Student: Which surface of the target does the binder cover?

Tutor: The target is elongation factor 1-beta from a Thermoproteota archaeon, and the binder covers a patch of strands and adjoining loops. The structures and effects we discuss come from prediction and may not reflect real binding.

Student: The target's sequence is: MGRVLLEVVLYPESADVLDSVRSSLQSKLAEVAEIVDVSERPIAFGLSAIAVRLIVDESLGTEPVERVLGEISGLSSFNIERVTRVL

The starting minibinder, our first template, is: SLFSEEVEELIEEVKEFKEFAKRRLRRLKRRYRRAKRRRGRGRRERIAYLTKMIWINKQLVKLAPKILELLREGPSREEIEEIKELIEENSQ

Structure prediction before any mutation:
């Protein structure tokens, strides 16, 4: 059964919601993926993008992750920047 | 004083920077719409880049009035330098 590594970046609406977005993404993503790591990409004045690396079943693709991320309050947008097959 | 003159000049720079970010945001949104219509190699990367840049410029526009208030209320030297760096890095 093949696995894929997803490299995803999340863009919160504001610095005020960064902590709540980080907490929500961890709990919701754990339902559909193995979370490899979570880090921040600082921009300015307390605002950061959130970078996550996830492992998901290749047969399920990116759709379960996209669905979960679309449910997160306080998230302005996100992108799946890379998809890499792992074994 | 020199410090007060520096801050007054920075206030005007922030106002100009806000308008610059608004203009760039409009151009980025047009590029994003075109990129969404295109198919083929590199589409994912182009959309990711444009999504990031749109988000950054939206945040810069929203941050500008907060920066102006900070500057009018007496910024620290560290805050002044951070604001200058922000403008410099995002005026490309």
């Amino acid at each position: 059964m093949g696995r894929v590594l997803l490299e995803v970046v999340l863009y919160p609406e504001s610095a005020d919601v960064l902590d709540s977005v980080r907490s929500s993404l961890q709990s919701k993503l754990a339902e559909v993926a193995e979370i490899v790591d979570v880090s921040e990409r600082p921009i300015a004045f307390g605002l950061s993008a959130i970078a996550v690396r996830l492992i998901v079943d290749e047969s399920l693709g990116t759709e379960p992750v996209e669905r979960v991320l679309g449910e997160i309050s306080g998230l302005s947008s996100f992108n799946i920047e890379r998809v890499t097959r792992v074994l | 004083s020199l410090f007060s003159e520096e801050v007054e000049e920075l206030i005007e720079e922030v106002k100009e920077f806000k308008e610059f970010a608004k203009r760039r945001l409009r151009r980025l949104k047009r590029r994003y719409r075109r990129a969404k219509r295109r198919r083929g190699r590199g589409r994912r990367e182009r959309i990711a880049y444009l999504t990031k840049m749109i988000w950054i410029n939206k945040q810069l526009v929203k941050l500008a009035p907060k920066i102006l208030e900070l500057l009018r209320e007496g910024p620290s030297r560290e805050e002044i330098e951070e604001i200058k760096e922000l403008i410099e890095e995002n005026s490309q």

One variant combines I47L and Q59Y in binder helix 2. I47 grazes target N79, while Q59 hydrogen-bonds to the backbone of target E13 and rests against target L47. Which way does predicted binding move?

Tutor: Downward, and no reliable pose emerges. Tyrosine may be too bulky to replace glutamine there, but either edit could be responsible.

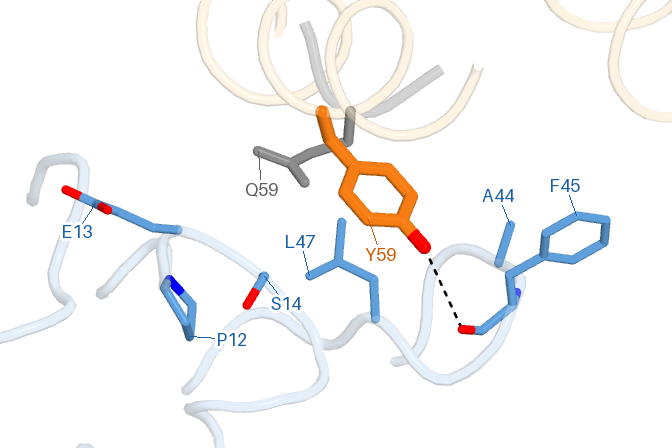
Q59Y near target E13, F45 and L47, with the old side chain gray, the new one orange and target residues blue. In every panel, a dashed line is a polar contact in that particular model; the description keeps to bonds found in a majority of the models.

Student: Binder K52 lies against target Y11. Is K52H predicted to retain less affinity than the template?

Tutor: No, about the same. Histidine also lies against Y11, so it seems an adequate substitute. Binder I56 gains packing on target I43, while binder A48 and T51 lose theirs on target N79. We keep the template.

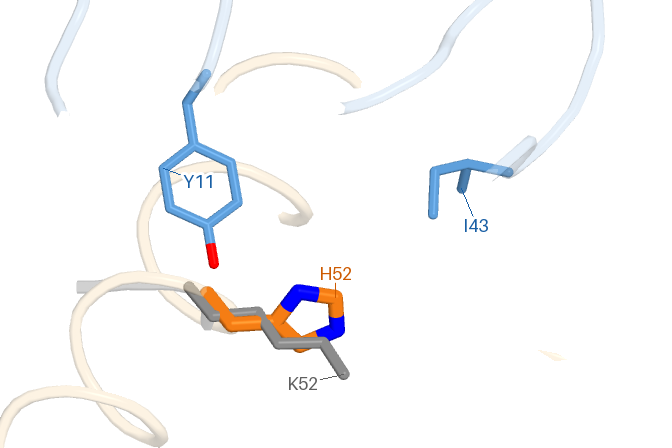
K52H beside target Y11 and I43.

Student: Binder A48 touches target N79, and Q59 meets target E13 and L47. Should A48I with Q59E go into affinity maturation?

Tutor: Yes, the pair is predicted to boost binding and becomes the template. I48 packs against target N79 and E81, with a backbone hydrogen bond to N79, and binder R44 now bonds to the target's E81 backbone. E59 loses the E13 bond but touches target F45 and L47. Isoleucine plausibly covers strand surface that alanine cannot reach, though neither edit is tested alone.

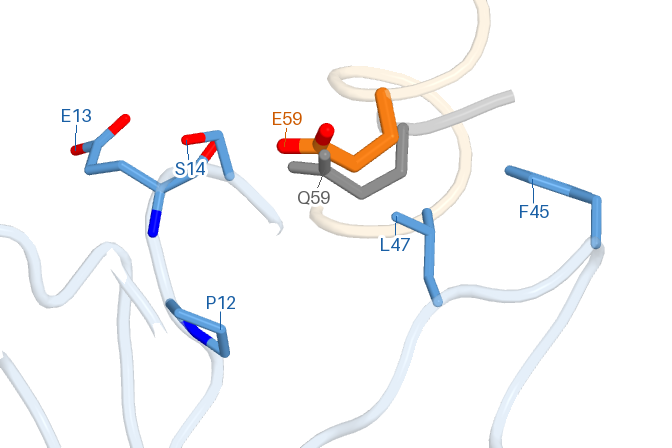
Q59E near target E13, F45 and L47.

Student: Binder W55 nestles among target Y11, P12, I43 and L47 and hydrogen-bonds to the P12 backbone. Should W55V bind worse than the template?

Tutor: Yes, far worse in the prediction, with no dependable pose. Valine is probably too small to span those residues, and its side chain cannot donate a hydrogen bond.

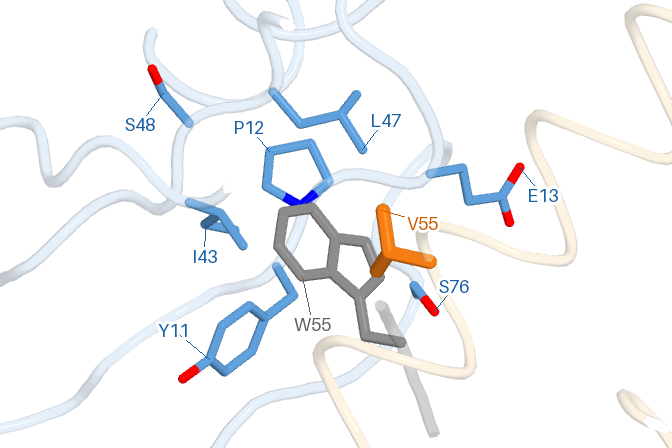
W55V among target Y11, P12, I43 and L47.

Student: W55L puts a longer side chain into that same cluster. Where does predicted binding go?

Tutor: Sharply downward, again without a trustworthy pose. Hydrophobicity alone seems insufficient: leucine lacks both tryptophan's broad ring and its NH group.

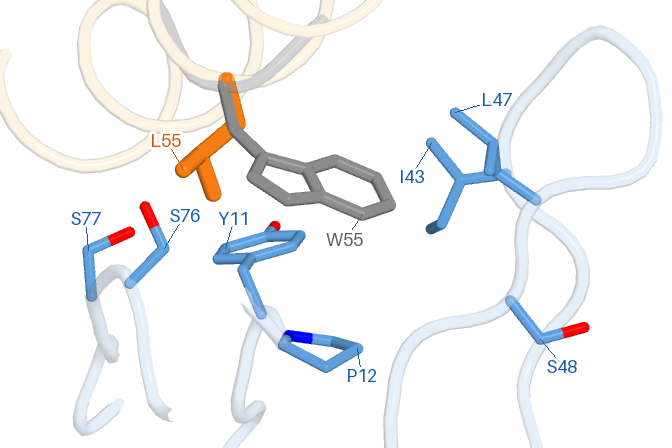
W55L overlaid on the template's pose, near target Y11, P12, I43 and L47.

Student: Binder E59 touches target F45 and L47. Is E59L expected to retain less affinity?

Tutor: Yes, much less. Leucine keeps only L47. Binder K62 trades its bond to the target's E13 backbone for a salt bridge with that residue, and binder K52 and I56 lose packing on target I43 and F45, respectively. I infer that this position, beside exposed loop backbone, suits a long side chain with a polar tip.

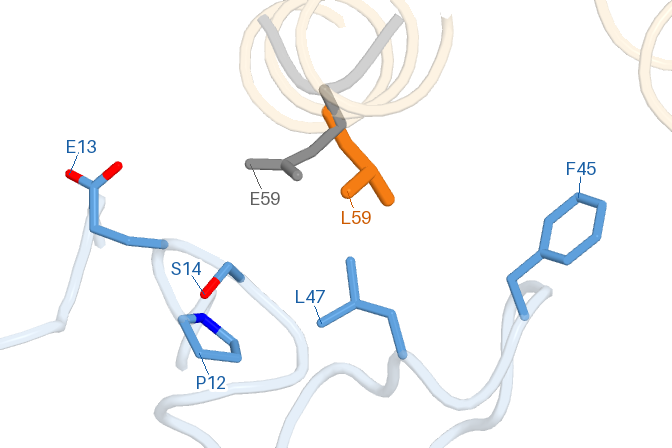
E59L near target E13, F45 and L47.

Student: Binder R44 bonds to the backbone of target I80 and E81, and W55 sits in its cluster around target Y11. Should R44G with W55M advance?

Tutor: No, the pair is predicted to undermine binding severely, and its pose is uncertain. Glycine removes arginine's bonding group and can loosen a helix, while methionine lacks the ring. The other W55 variants suggest that losing tryptophan could suffice, but these effects are not separated.

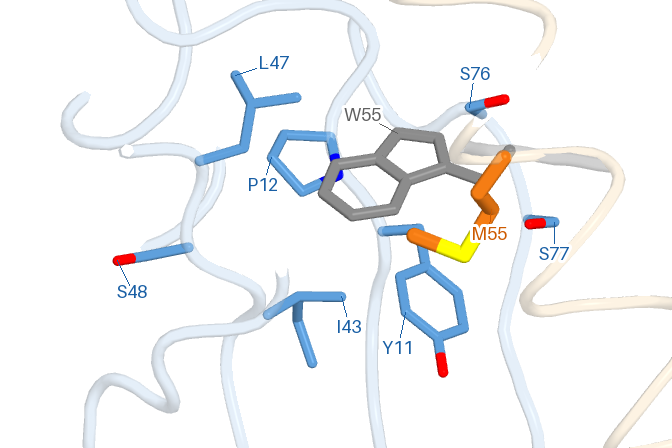
W55M overlaid on the template's pose, near target Y11, P12, I43 and L47.

Student: Binder T51 packs on target Y11 and N79 and hydrogen-bonds to N79. Should T51N bind worse when joined by R44K, at the arginine holding the target's strand backbone?

Tutor: Yes, it is predicted to be worse. N51 keeps the hydrogen bond but loses the packing, and K44 merely brushes target I80. Lysine lacks arginine's forked hydrogen-bonding tip and asparagine lacks threonine's methyl group, so either could contribute.

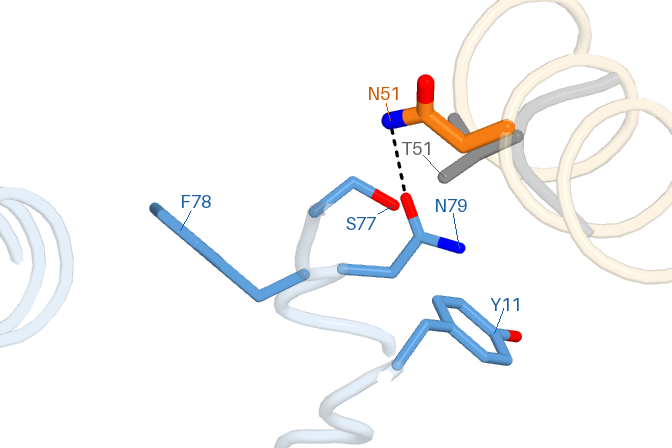
T51N near target Y11 and N79.

Student: Binder I48 covers target N79 and E81, and N90, in helix 3, grazes target F45. Which direction does predicted binding take with I48W and N90E?

Tutor: Downward. W48 adds packing and a backbone bond at target I80, and E90 settles against F45, but binder R44 loses its bonds to the strand. The large ring may displace the arginine, although N90E could also matter. New contacts need not repay the ones they cost.

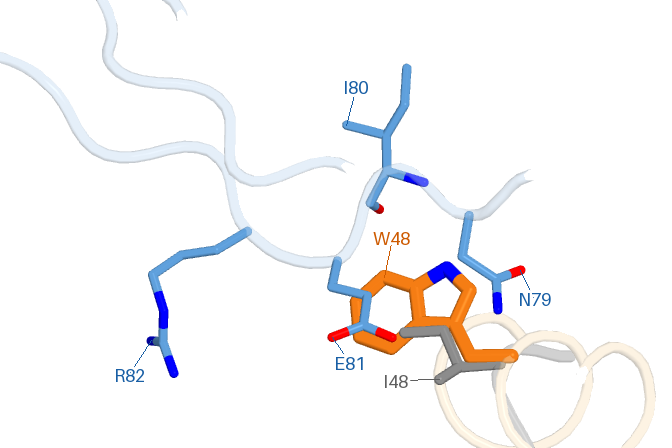
I48W beside target N79, I80, E81 and R82.

Student: Binder K52 touches target Y11 and I43, and E59 touches target F45 and L47. Is K52A with E59D predicted to retain less affinity?

Tutor: Yes, far less, and no convincing pose appears. Both edits shorten a side chain, so either may leave it short of its partners, even though aspartate preserves the charge.

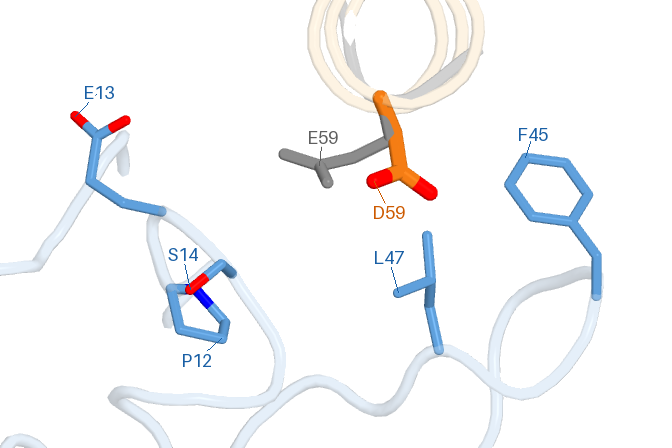
E59D overlaid on the template's pose, near target E13, F45 and L47.

Student: Should T51V go into maturation, given that the threonine packs on target Y11 and N79 and hydrogen-bonds to N79?

Tutor: Yes, it is predicted to strengthen binding and becomes the template. Valine keeps both packing partners without the hydrogen bond. It has threonine's shape with a methyl replacing the hydroxyl, which probably suits the neighbouring aromatic ring and costs less to remove from water. That also fits the earlier asparagine, which kept the bond and lost the packing.

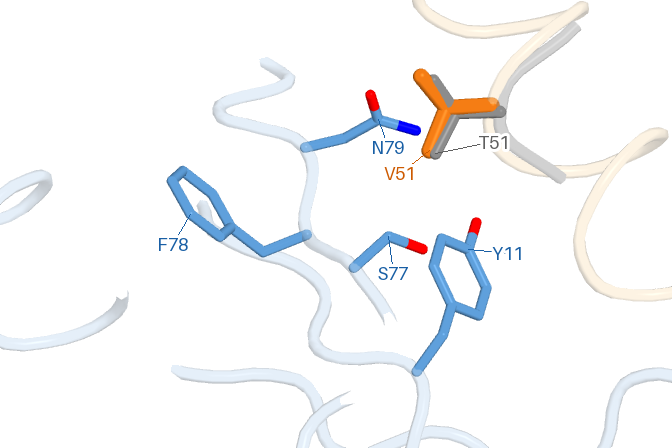
T51V near target Y11 and N79.

Student: In this template, binder E59 touches only target L47, and binder E81, in helix 3, has no steady contact. Should E59Q with E81D bind worse?

Tutor: No, it is expected to bind better, and both edits carry forward. Q59 regains the bond to the target's E13 backbone, and W55 extends onto target S48 and A49, although binder I56 and L60 lose packing. Glutamine's amide can donate a hydrogen bond where charged glutamate cannot. That is a plausible explanation, but D81, still without steady contact, may help indirectly.

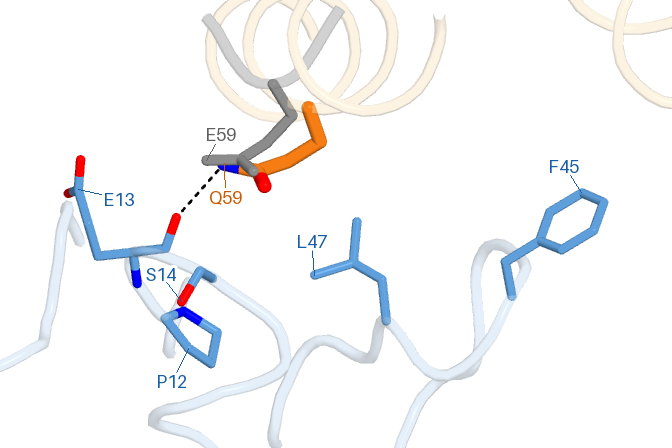
E59Q near target E13, F45 and L47.

Student: Binder E16, in helix 1, has no lasting contact with the target. Where does E16A move predicted binding?

Tutor: Nowhere; it stays about flat, and so the template stands. Alanine makes no contact either. A salt bridge between binder K62 and target E13 disappears, which suggests it contributes little.

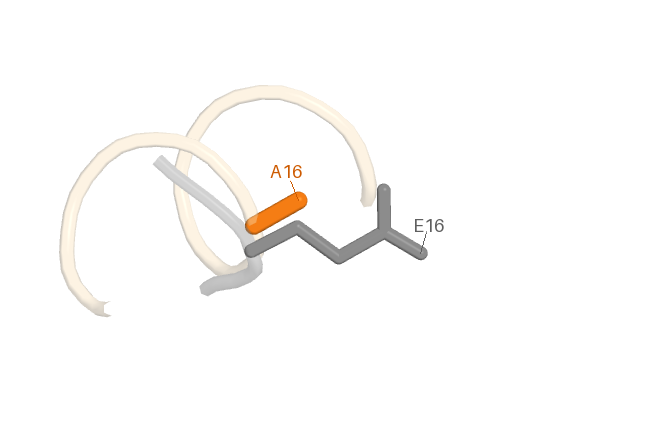
E16A, with no target residue close enough to draw.

Student: Binder F20, also in helix 1, has no steady partner on the target. Is F20L predicted to retain less affinity?

Tutor: No, roughly the same. Leucine likewise stays off the target and presumably serves the binder's fold well enough. The template is unchanged.

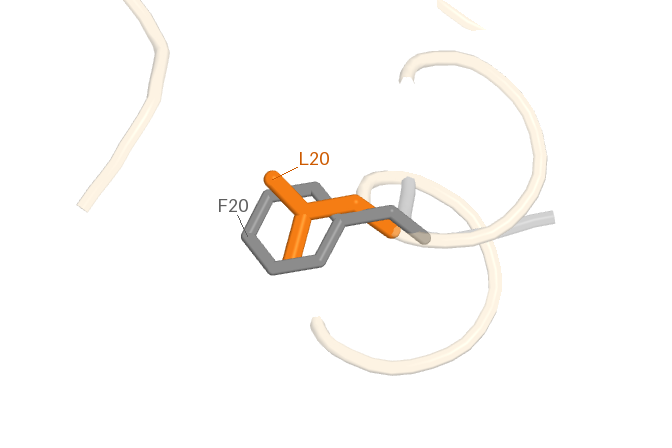
F20L, with no target residue within drawing range.

Student: Should F20L advance together with G42N, in a binder loop? Neither original residue holds on to the target.

Tutor: That is optional, as predicted binding seems unaffected, and we leave them out. Neither replacement engages the target, and asparagine can often adopt the loop shapes that glycine does.

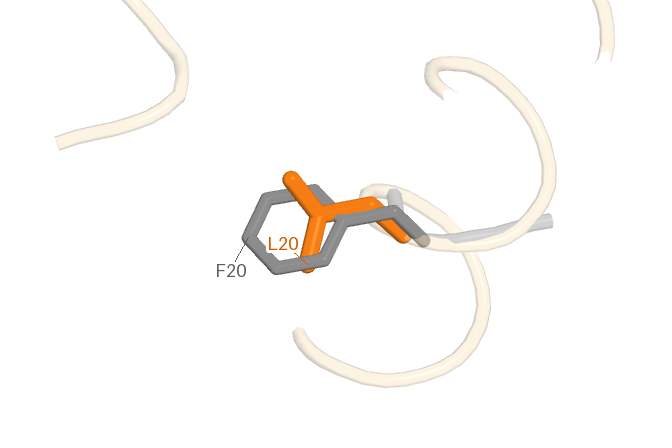
F20L, with no target residue near enough to show.

Student: Binder K18 has no steady contact, and I67, in helix 2, just brushes target F45. Should K18R with I67L bind worse?

Tutor: No, the prediction is about level, so the template stays. Neither new residue makes steady contact. Binder I56 and L60 pick up packing while W55 and binder E82 lose some, changes that may offset each other.

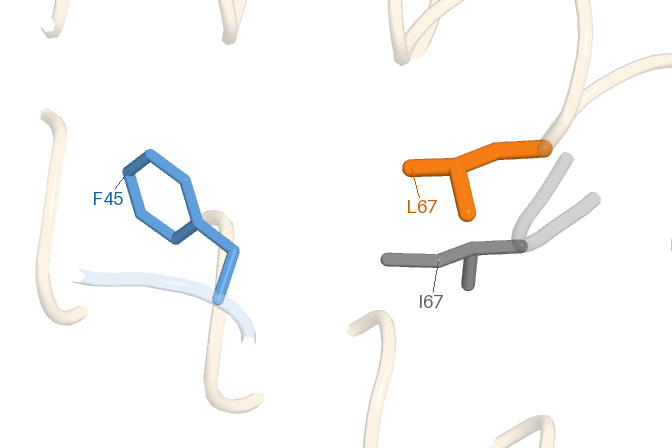
I67L near target F45.

Student: What direction does predicted binding take with K18R and V61I, when neither old residue steadily touches the target?

Tutor: It stays flat, and we keep the template. Both edits preserve the side chain's character and neither creates a contact, which probably explains it.

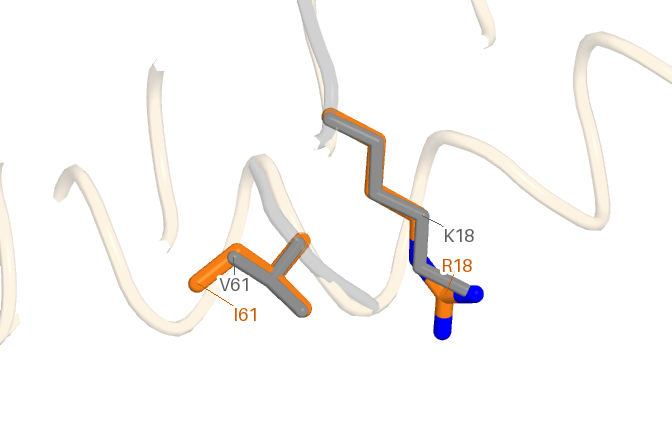
K18R and V61I, with no target residue close enough to draw.

Student: Binder Q59 bonds to the target's E13 backbone and touches target L47, while binder L63 rests on target F45. Is Q59E with L63F expected to retain less affinity?

Tutor: Yes, it retains less. E59 packs on F45 and L47 but loses the bond, F63 stays on F45, and W55 withdraws from target S48 and A49. This fits a preference for glutamine and hints that A48I drove the earlier gain, though the bulkier F63 may share responsibility here.

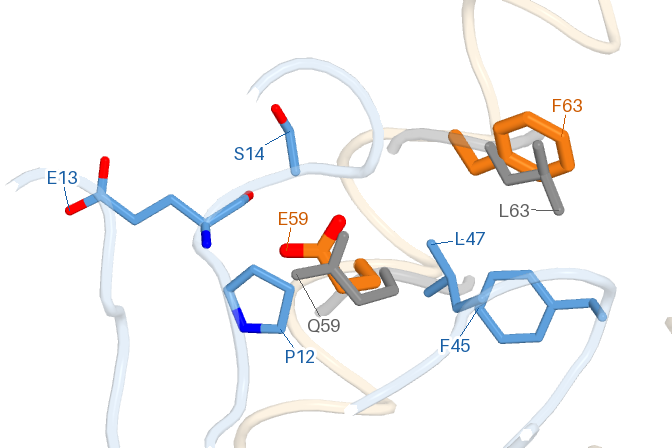
Q59E and L63F near target E13, F45 and L47.

Student: Binder E85, in helix 3, has no stable contact with the target. Should E85R go into maturation?

Tutor: It is optional; predicted binding hardly changes, and the template stays. Arginine finds no partner, so the charge reversal seems to matter little, even though binder E82 gains a bond to the target's F45 backbone.

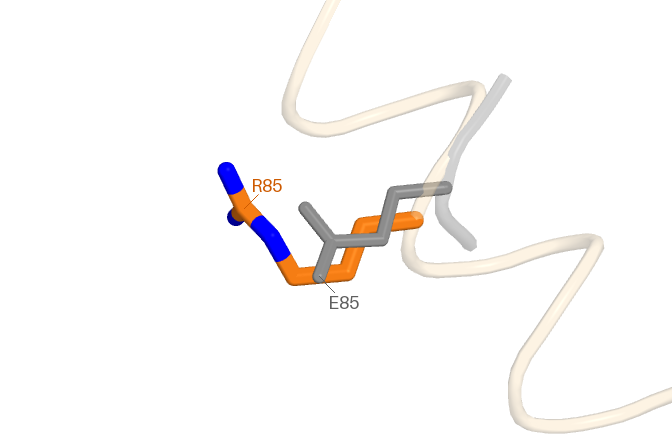
E85R, with no target residue within drawing range.

Student: Which design is best overall?

Tutor: The one carrying A48I, T51V and E81D, with Q59 restored. It is predicted to bind far better than the start, with a confidently modelled interface.

Its sequence is: SLFSEEVEELIEEVKEFKEFAKRRLRRLKRRYRRAKRRRGRGRRERIIYLVKMIWINKQLVKLAPKILELLREGPSREEIDEIKELIEENSQ

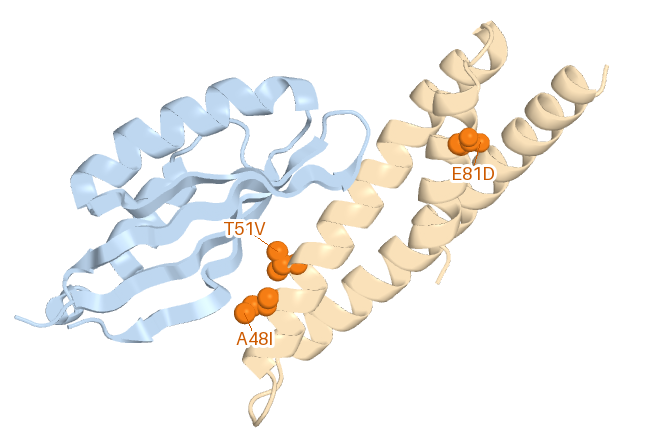
The final complex, with the target pale blue, the binder pale orange and side chains that differ from the start as orange spheres.

Student: So what does this target want from a binder?

Tutor: The predictions favor an interface carried by helix 2. At its centre, W55 spreads a broad ring across target Y11, P12, I43 and L47 and bonds to the P12 backbone. Beside it, they favor compact, nonpolar V51 against target Y11 and N79, and medium-sized I48 over target N79 and E81. Lysine or histidine serves at binder position 52.

Polar groups hold the target's backbone at either end: R44 at target I80 and E81, and Q59 and K62 at target E13. Binder L63, E82, I83 and L86 surround target F45, though none is tested alone.

The predictions argue most clearly against an aliphatic replacement for W55 or leucine at binder position 59. From combined edits, they also caution against shortening R44, putting a large ring at binder position 48, or placing aspartate or tyrosine at 59. Edits away from the interface mostly leave predicted binding where it is.